Q: The target is a bacterial iron-only hydrogenase system regulator, or possibly one domain of it: MKKIVILGIHITNIVKDAVIVQDILTKFGCSIKTRLGLHDIEEDYTQTKRLILLELSGDEDEMQKLENELLKIEGLEVQKMTF

The starting design is an antibody Fv: VH: EVQLVQSGAEVKKPGASVKVSCKASGYTVSDFLMHWVRQAPGQGLEWIGGIKVNAGFIKYRRKFQGRVTMTADTSTSTVYMELSSLRSEDTAVYYCTRMKYEGGYSYLFYWGQGTLVTVSS VL: DVQVTQSPSSLSASVGDRVTITCRSSQSIDDKLGLSYLSWYLHKPGKAPQLLIYGASNRASGVPDRFSGSGSGTDFTLTISSLQPEDFATYYCLQDWNFPYTFGQGTKVEIK

The predicted pose of the binder on its target:
Amino acid sequence: MKKIVILGIHITNIVKDAVIVQDILTKFGCSIKTRLGLHDIEEDYTQTKRLILLELSGDEDEMQKLENELLKIEGLEVQKMTF
Amino acid sequence: EVQLVQSGAEVKKPGASVKVSCKASGYTVSDFLMHWVRQAPGQGLEWIGGIKVNAGFIKYRRKFQGRVTMTADTSTSTVYMELSSLRSEDTAVYYCTRMKYEGGYSYLFYWGQGTLVTVSS
Amino acid sequence: DVQVTQSPSSLSASVGDRVTITCRSSQSIDDKLGLSYLSWYLHKPGKAPQLLIYGASNRASGVPDRFSGSGSGTDFTLTISSLQPEDFATYYCLQDWNFPYTFGQGTKVEIK
């Protein structure tokens, strides 16, 4: 049975982590079916945080590796929903 | 400066439990994936599991599943590993360890001093 | 699970010798950019493990030039170009490609 996996990623220090997170998402692009960036409609130039939702698909080992690499990043908040 | 200081050596009987602490300083413990690794006498290093509080993440190596519990107390900056139903083969030095990010990689760089747990009758 | 196997299990050597230790993983541990998830550690009794090499080939800060790493995919090598008295220890490779993280069984380097 095919699972639906969603990762929520909250970058709490975009200056420190943004490039690192993007590198990881690029590495695992084949596992990412949908990527959604979320912004507060009132926040613009001073925002130091990002919220990203990823819908994952494909090989289960590769999806696990993506989660594992994100877990290694200092301060990065990662939550997983499985349906 | 990152420091990991572990609780002292323990002697236990088979069937008992042990809870090893690892007090972290120099960083916010909930922000990092903390790992536990052990070495039994005459054996190699063995990864036991890891915990990252701010992600609600806990993972154990399968052979320890059901016997190991990892917890953290963020108010005291301390992580814990509890191993139950102890056997003689659980005699080992137990390490807490944390990754460092450098050069595009994360790797186990910060280590506690180790805690000897001896299981004997 | 990814397994890593070291060879040899032990070796005897003299100060000044060149030492080579191999680590083989049960599957590729490279990402699509060619980065290897393989580290080498030195471990002495009574001390915590010490990182030598990360990413298969990158020397950690403070590690002497005589230590070098190479390889990719499934085959990796640690080389000590000129063994020093402080290098007699047990060496481990570690894969952190995926959970569970797994160490090689170790290579004990002893004085001849």

How does it sit on the target?

A: It has no reliable placement, so there are no contacts to describe. Every structure and binding outcome here is a computer prediction, not a measurement. Binder residues carry HC or LC for heavy or light chain, numbered sequentially along each; residues without a chain label belong to the target.

Q: What does HC S106E + LC W97D + LC F99N do?

A: These CDR3 positions have no established contacts, and the candidate is predicted to weaken binding. It adds two acids and removes two aromatics, but still has no settled pose to explain the decline.

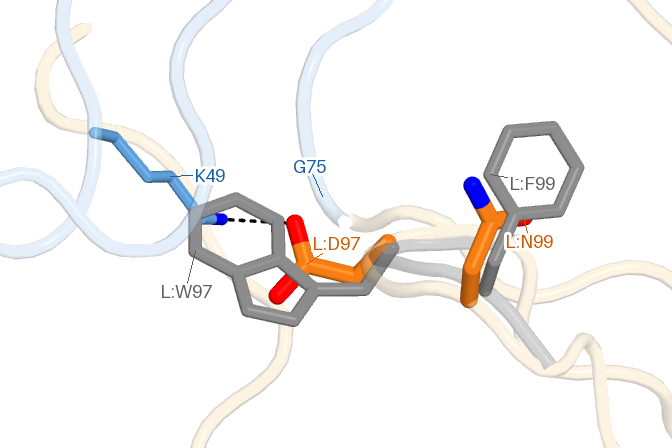
LC W97D and LC F99N with target K49 and G75, the old binder overlaid on the new pose, with old side chains gray, new ones orange and target residues blue. The close-ups each come from a single predicted structure, whose polar contacts are dashed; the text follows the consensus of the predictions, so the two can differ.

Q: And HC K52Y + HC G56N + HC Y101M?

A: Again the old residues have no known partners. By the model, this candidate is less likely to bind. Its placement is too uncertain to suggest why, and the starting design remains the current lead.

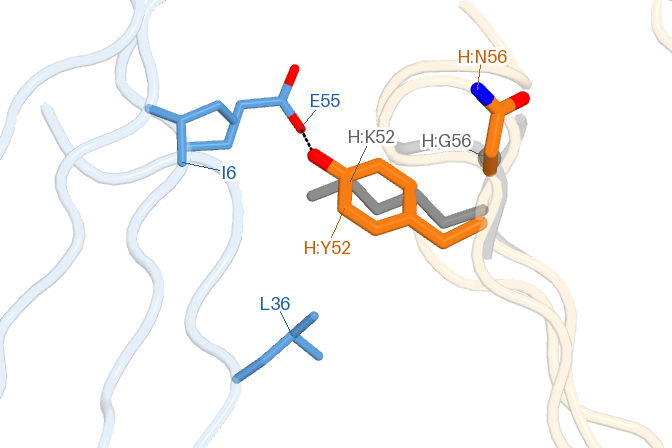
HC K52Y and HC G56N with target I6, L36 and E55, the old binder overlaid on the new pose.

Q: What about HC A55S alone?

A: This CDR-H2 alanine has no defined contact. The substitution is predicted to improve binding greatly and gives the current lead. A definite pose appears: HC S55 rests against V78 in a target strand and hydrogen-bonds to its backbone, while its own backbone bonds to Q79. The added hydroxyl plausibly helps align the loop with that strand.

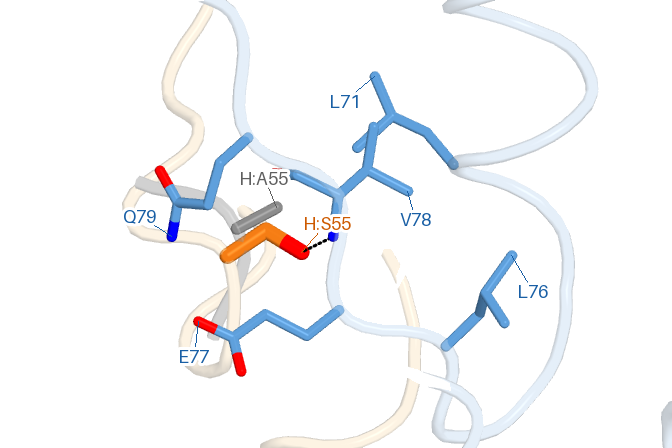
HC A55S with target L71 and L76 through Q79.

Q: From there, what does HC S55D + LC L33Y do?

A: It replaces that serine and a CDR-L1 leucine lying against K27. Binding is predicted to weaken sharply, and the pose becomes uncertain. Aspartate cannot donate a hydrogen bond as serine does and may repel nearby E77, though the tyrosine could also be responsible.

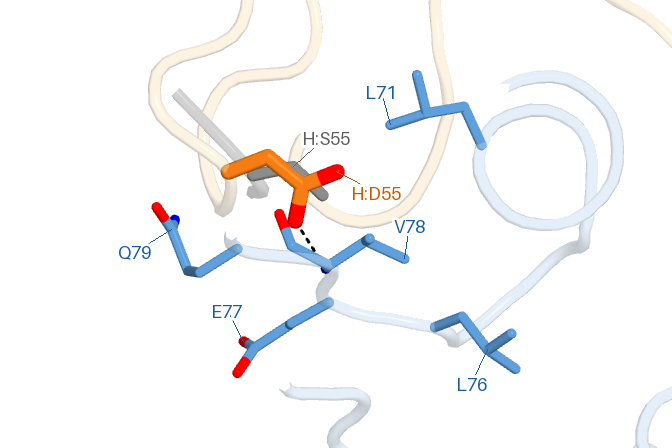
HC S55D with target E77, V78 and Q79.

Q: How does HC K52V + HC F57I + LC D31M fare?

A: HC K52 hydrogen-bonds to the backbone of L71, I73 and L76, HC F57 touches L71, and LC D31 forms a salt bridge with K27. The model makes this candidate far less likely to bind, with no dependable placement. Valine cannot replace lysine's bonds to backbone carbonyls, which is one likely cost.

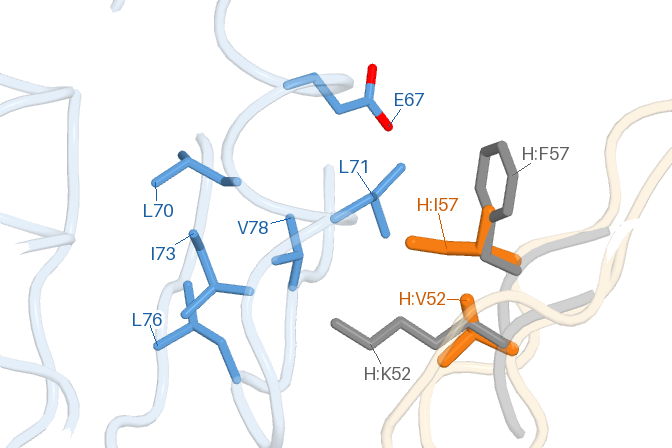
HC K52V and HC F57I overlaid on the earlier pose, with target L71, I73 and L76.

Q: What happens with HC N54L + HC F57M + LC Y37P?

A: HC N54 bonds to the G75 backbone and touches E77, and HC F57 meets L71. LC Y37 hydrogen-bonds to K27 and lies against K65 and E69. The set is predicted to impair binding severely, leaving no clear pose. Leucine lacks the bonding amide, and proline may distort CDR-L1.

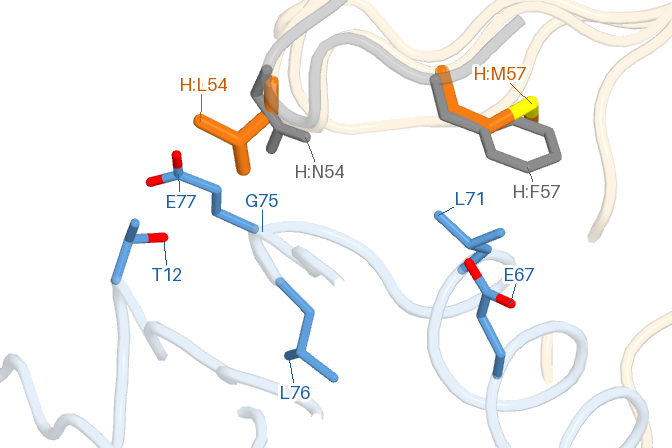
HC N54L and HC F57M with target L71, G75 and E77.

Q: And HC F32L + HC S55F?

A: HC F32 in CDR-H1 rests on E74, and HC S55 holds V78. Predicted binding is about unchanged, so the current lead stays. The pose shifts: HC F55 covers T12, G75, L76 and E77, HC L32 only grazes E74, and HC L33 gains contacts with K72 and E74. New packing may offset the lost hydrogen bonds to G75 and V78.

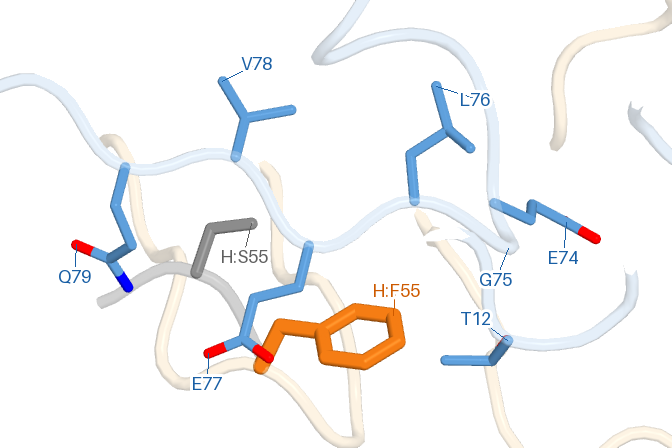
HC S55F with target T12 and E74 through Q79.

Q: What about HC F57Y + HC S106T + LC Y37A?

A: HC F57 contacts L71, HC S106 contacts K72, and LC Y37 spans K27, K65 and E69. This candidate is much less likely to bind, by the model, and cannot be placed reliably. Trimming tyrosine to alanine is the most drastic change, but the two enlarged side chains might also crowd their partners.

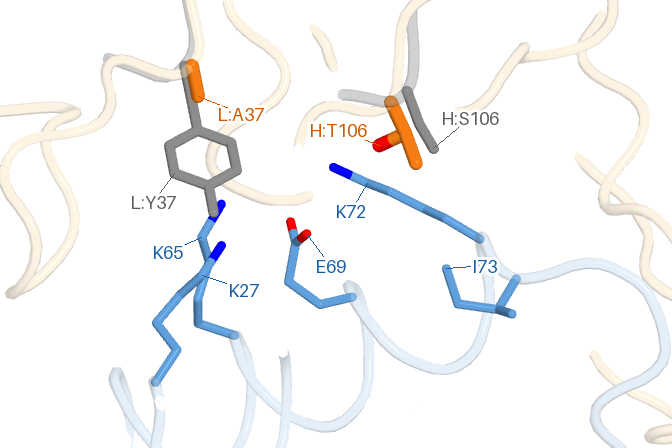
LC Y37A and HC S106T with target K27, K65, E69 and K72.

Q: What does HC F57I + LC K32Q + LC Y37S do?

A: It removes the same two aromatics, along with a lysine that just brushes C30. Binding is predicted to weaken. HC I57 touches L71 and V78, and LC Q32 bonds to the K27 backbone, but LC S37 finds no lasting partner. Serine is probably too short to reach the target's helices.

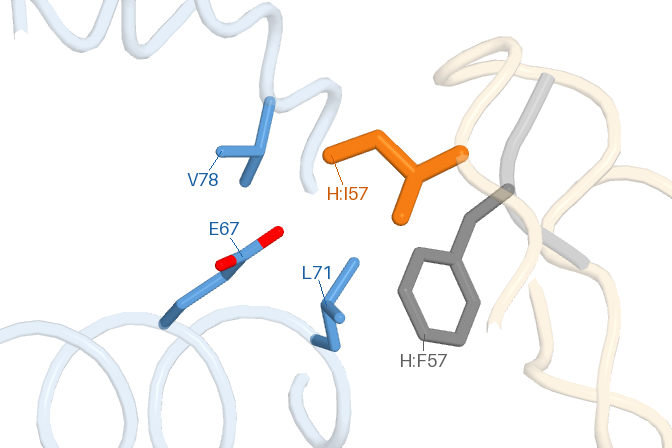
HC F57I with target E67, L71 and V78.

Q: How about HC K52Y + LC Y37D + LC D96E?

A: HC K52 grips the target backbone, LC Y37 lies by E69, and LC D96 forms a salt bridge with K72. The combination is predicted to impair binding greatly, and no convincing pose remains. Tyrosine likely fits the lysine's site poorly, while LC D37 would face the negative charge of E69.

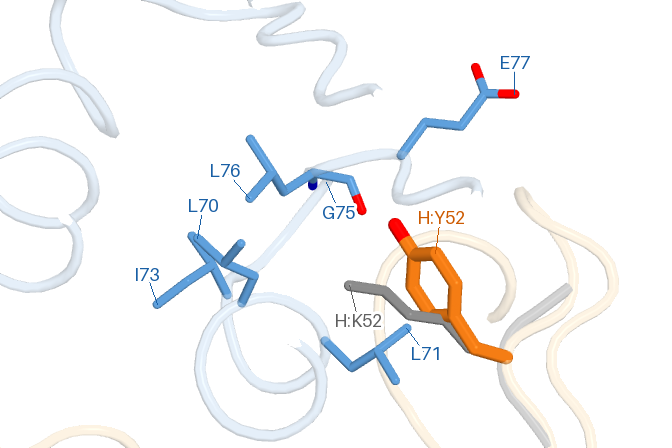
HC K52Y overlaid on the earlier pose, with target L71, I73 and L76.

Q: And LC Y37E + LC F99A?

A: Besides the tyrosine by E69, this replaces a CDR-L3 ring resting on N68. By the model, binding is far less likely, with the placement unresolved. Repulsion from E69 and lost aromatic packing could both contribute.

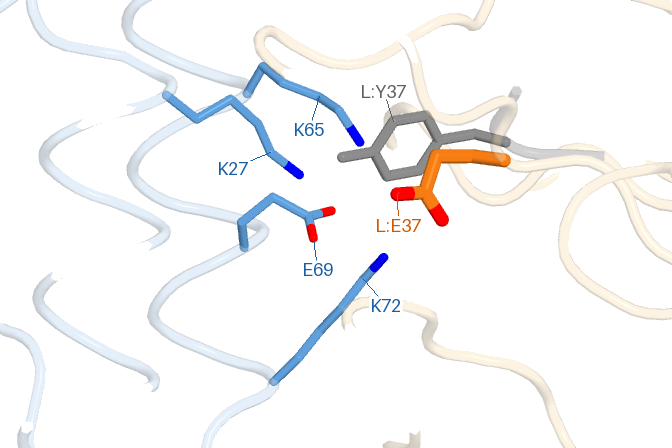
LC Y37E overlaid on the earlier pose, with target K27, K65, E69 and K72.

Q: What comes of HC F57V + LC Y101R?

A: HC F57 sits on L71, while LC Y101 hardly reaches K72. The pair is predicted to weaken binding substantially and has no trustworthy pose. Valine may cover L71 poorly, and arginine would bring positive charge near K72.

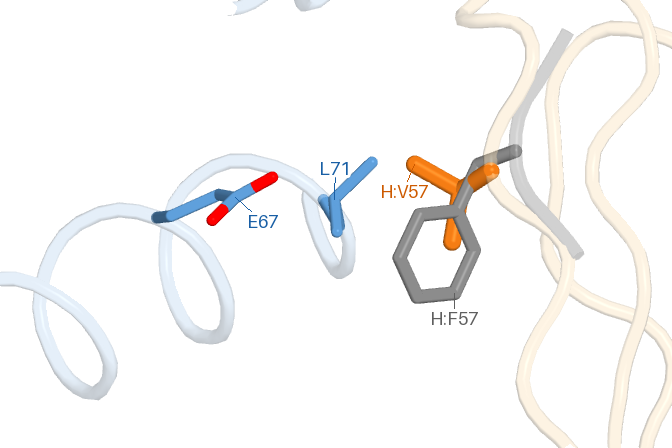
HC F57V overlaid on the earlier pose, with target E67 and L71.

Q: What about HC Y101Q + LC Y37K?

A: HC Y101 in CDR-H3 touches I20, and LC Y37 contacts K27, K65 and E69. This candidate is predicted to strengthen binding greatly and becomes the current lead. HC Q101 lies against I73 and hydrogen-bonds to the E74 backbone. LC K37 forms a salt bridge with E69, despite sitting near the positive K27. That pairing would fit the poor showing of acids at this position, but neither substitution can be credited alone.

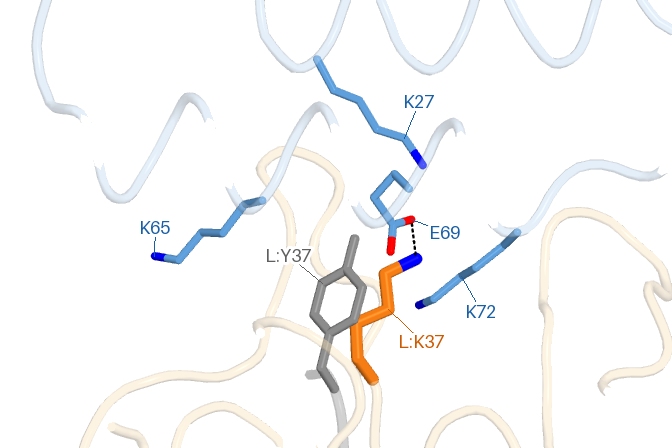
LC Y37K with target K27, K65, E69 and K72.

Q: How does HC F32K + HC S55V + HC M99H compare?

A: The old residues contact E74, V78 and K72, respectively. The set is predicted to impair binding. All those partners remain in contact, but HC V55 cannot hydrogen-bond to V78, and HC N54 loses its hold on G75 and E77. A looser CDR-H2 is a plausible cause.

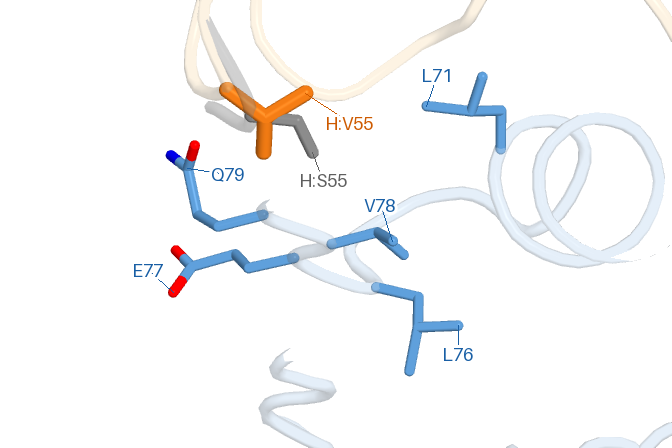
HC S55V with target E77, V78 and Q79.

Q: And HC F32Y + HC G104Y + LC L33F?

A: HC F32 touches E74, HC G104 has no consistent partner, and LC L33 touches K27. This candidate is more likely to bind, by the model, and takes over as the current lead. HC Y104 lies against I20 and D23 and hydrogen-bonds to D23, while LC F33 covers D23, I24 and K27. HC Y32 stays on E74, which gains a salt bridge from HC R98. Wider coverage of the helix may outweigh the loss of the bridge between LC D31 and K27.

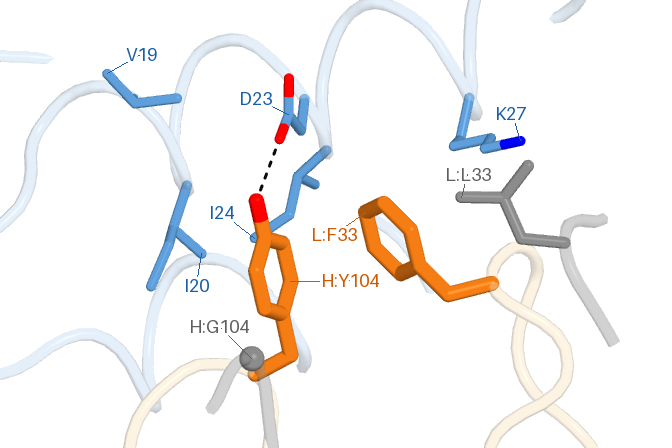
LC L33F and HC G104Y with target I20, D23, I24 and K27.

Q: What does HC Q101K + LC D96E do?

A: HC Q101 nestles against I73 and E74 and hydrogen-bonds to E74. LC D96 touches K72 and pairs with its charge. Binding is predicted to weaken. HC K101 keeps only the I73 contact, and LC E96 keeps the salt bridge but loses the packing. Hydrogen-bond geometry may matter more here than adding positive charge near E74.

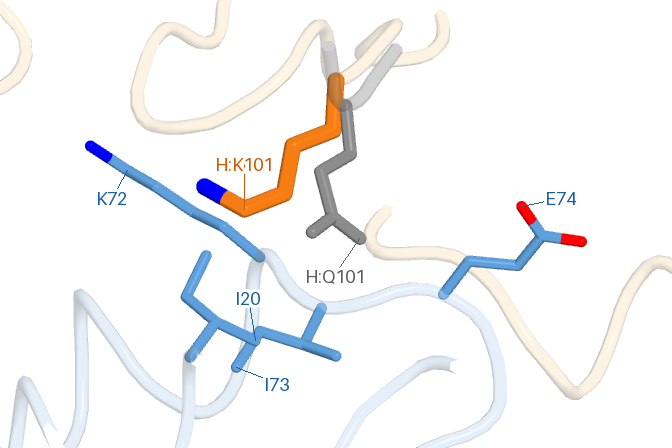
HC Q101K with target I20, K72, I73 and E74.

Q: How about HC S55L + LC K32A?

A: HC S55 bonds to V78, and LC K32 now lies along K27 and F28, with a salt bridge to E62. The model finds this candidate far less likely to bind. HC L55 touches L71, E77 and V78 without the hydrogen bond, HC N54 lets go of G75 and E77, and LC A32 reaches only K27. Losing polar anchors on both chains probably explains it.

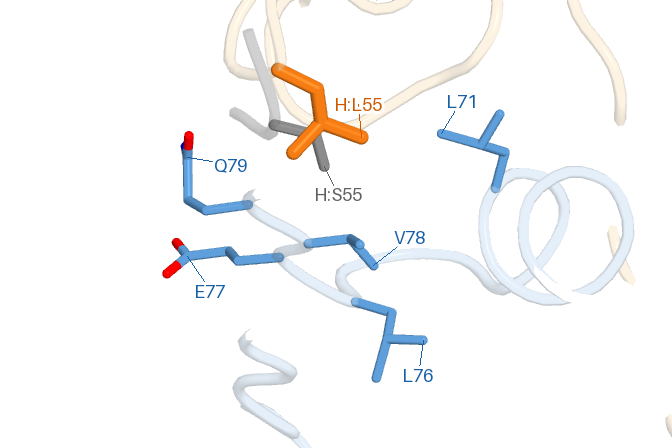
HC S55L with target L71, E77 and V78.

Q: And HC N54F + LC N98I?

A: HC N54 bonds to the G75 backbone, and LC N98 bonds to D61 and Q64. The pair is predicted to impair binding. HC F54 still contacts E77 and Q79, and LC I98 still touches K65, but the amide hydrogen bonds are gone. Hydrophobic bulk seems not to make up for them.

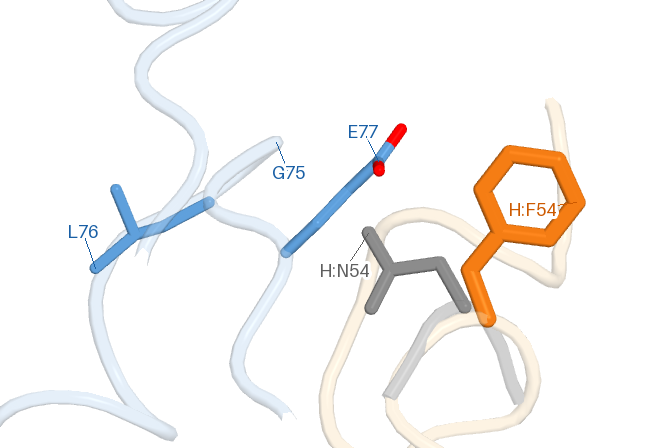
HC N54F with target G75, L76 and E77.

Q: Which design comes out best overall?

A: The one carrying HC F32Y + HC A55S + HC Y101Q + HC G104Y + LC L33F + LC Y37K. By the model, it is far more likely to bind than the starting design, and its interface is confidently placed. Its sequence is: VH: EVQLVQSGAEVKKPGASVKVSCKASGYTVSDYLMHWVRQAPGQGLEWIGGIKVNSGFIKYRRKFQGRVTMTADTSTSTVYMELSSLRSEDTAVYYCTRMKQEGYYSYLFYWGQGTLVTVSS VL: DVQVTQSPSSLSASVGDRVTITCRSSQSIDDKFGLSKLSWYLHKPGKAPQLLIYGASNRASGVPDRFSGSGSGTDFTLTISSLQPEDFATYYCLQDWNFPYTFGQGTKVEIK

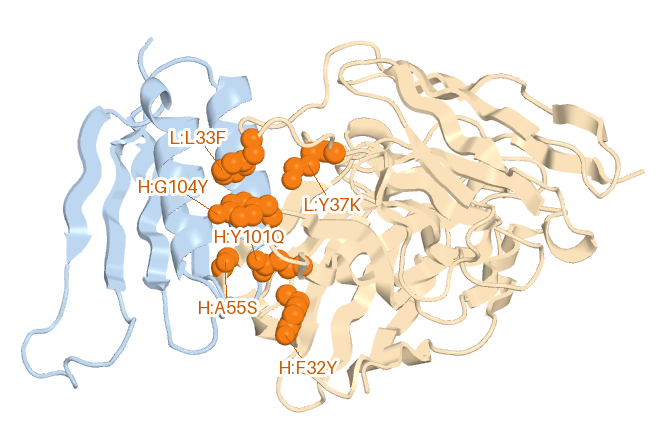
The whole final complex, with the target pale blue, the binder pale orange and side chains that differ from the start as orange spheres.

Q: What does this target want from a binder?

A: Along the target's loop and strand from I73 to Q79, the predictions favor side chains that hydrogen-bond to backbone: HC K52, HC N54, HC S55 and HC Q101. Only the serine's benefit is isolated, and phenylalanine there is tolerated alongside HC F32L in a shifted pose.

On the helices, they favor aromatic cover: HC Y104 and LC F33 over the stretch from I20 to K27, HC F57 on L71, LC W97 on F28 and K65, and LC F99 on N68. They also favor matched charges, with LC K37 facing E69, LC K32 facing E62, LC D96 facing K72 and HC R98 facing E74.

The predictions disfavor replacing HC K52 or HC F57, putting acids, small residues or proline at LC position 37, and exchanging HC N54, HC S55 or LC N98 for aliphatic side chains. Those warnings come from combined substitutions, so each position's share remains uncertain.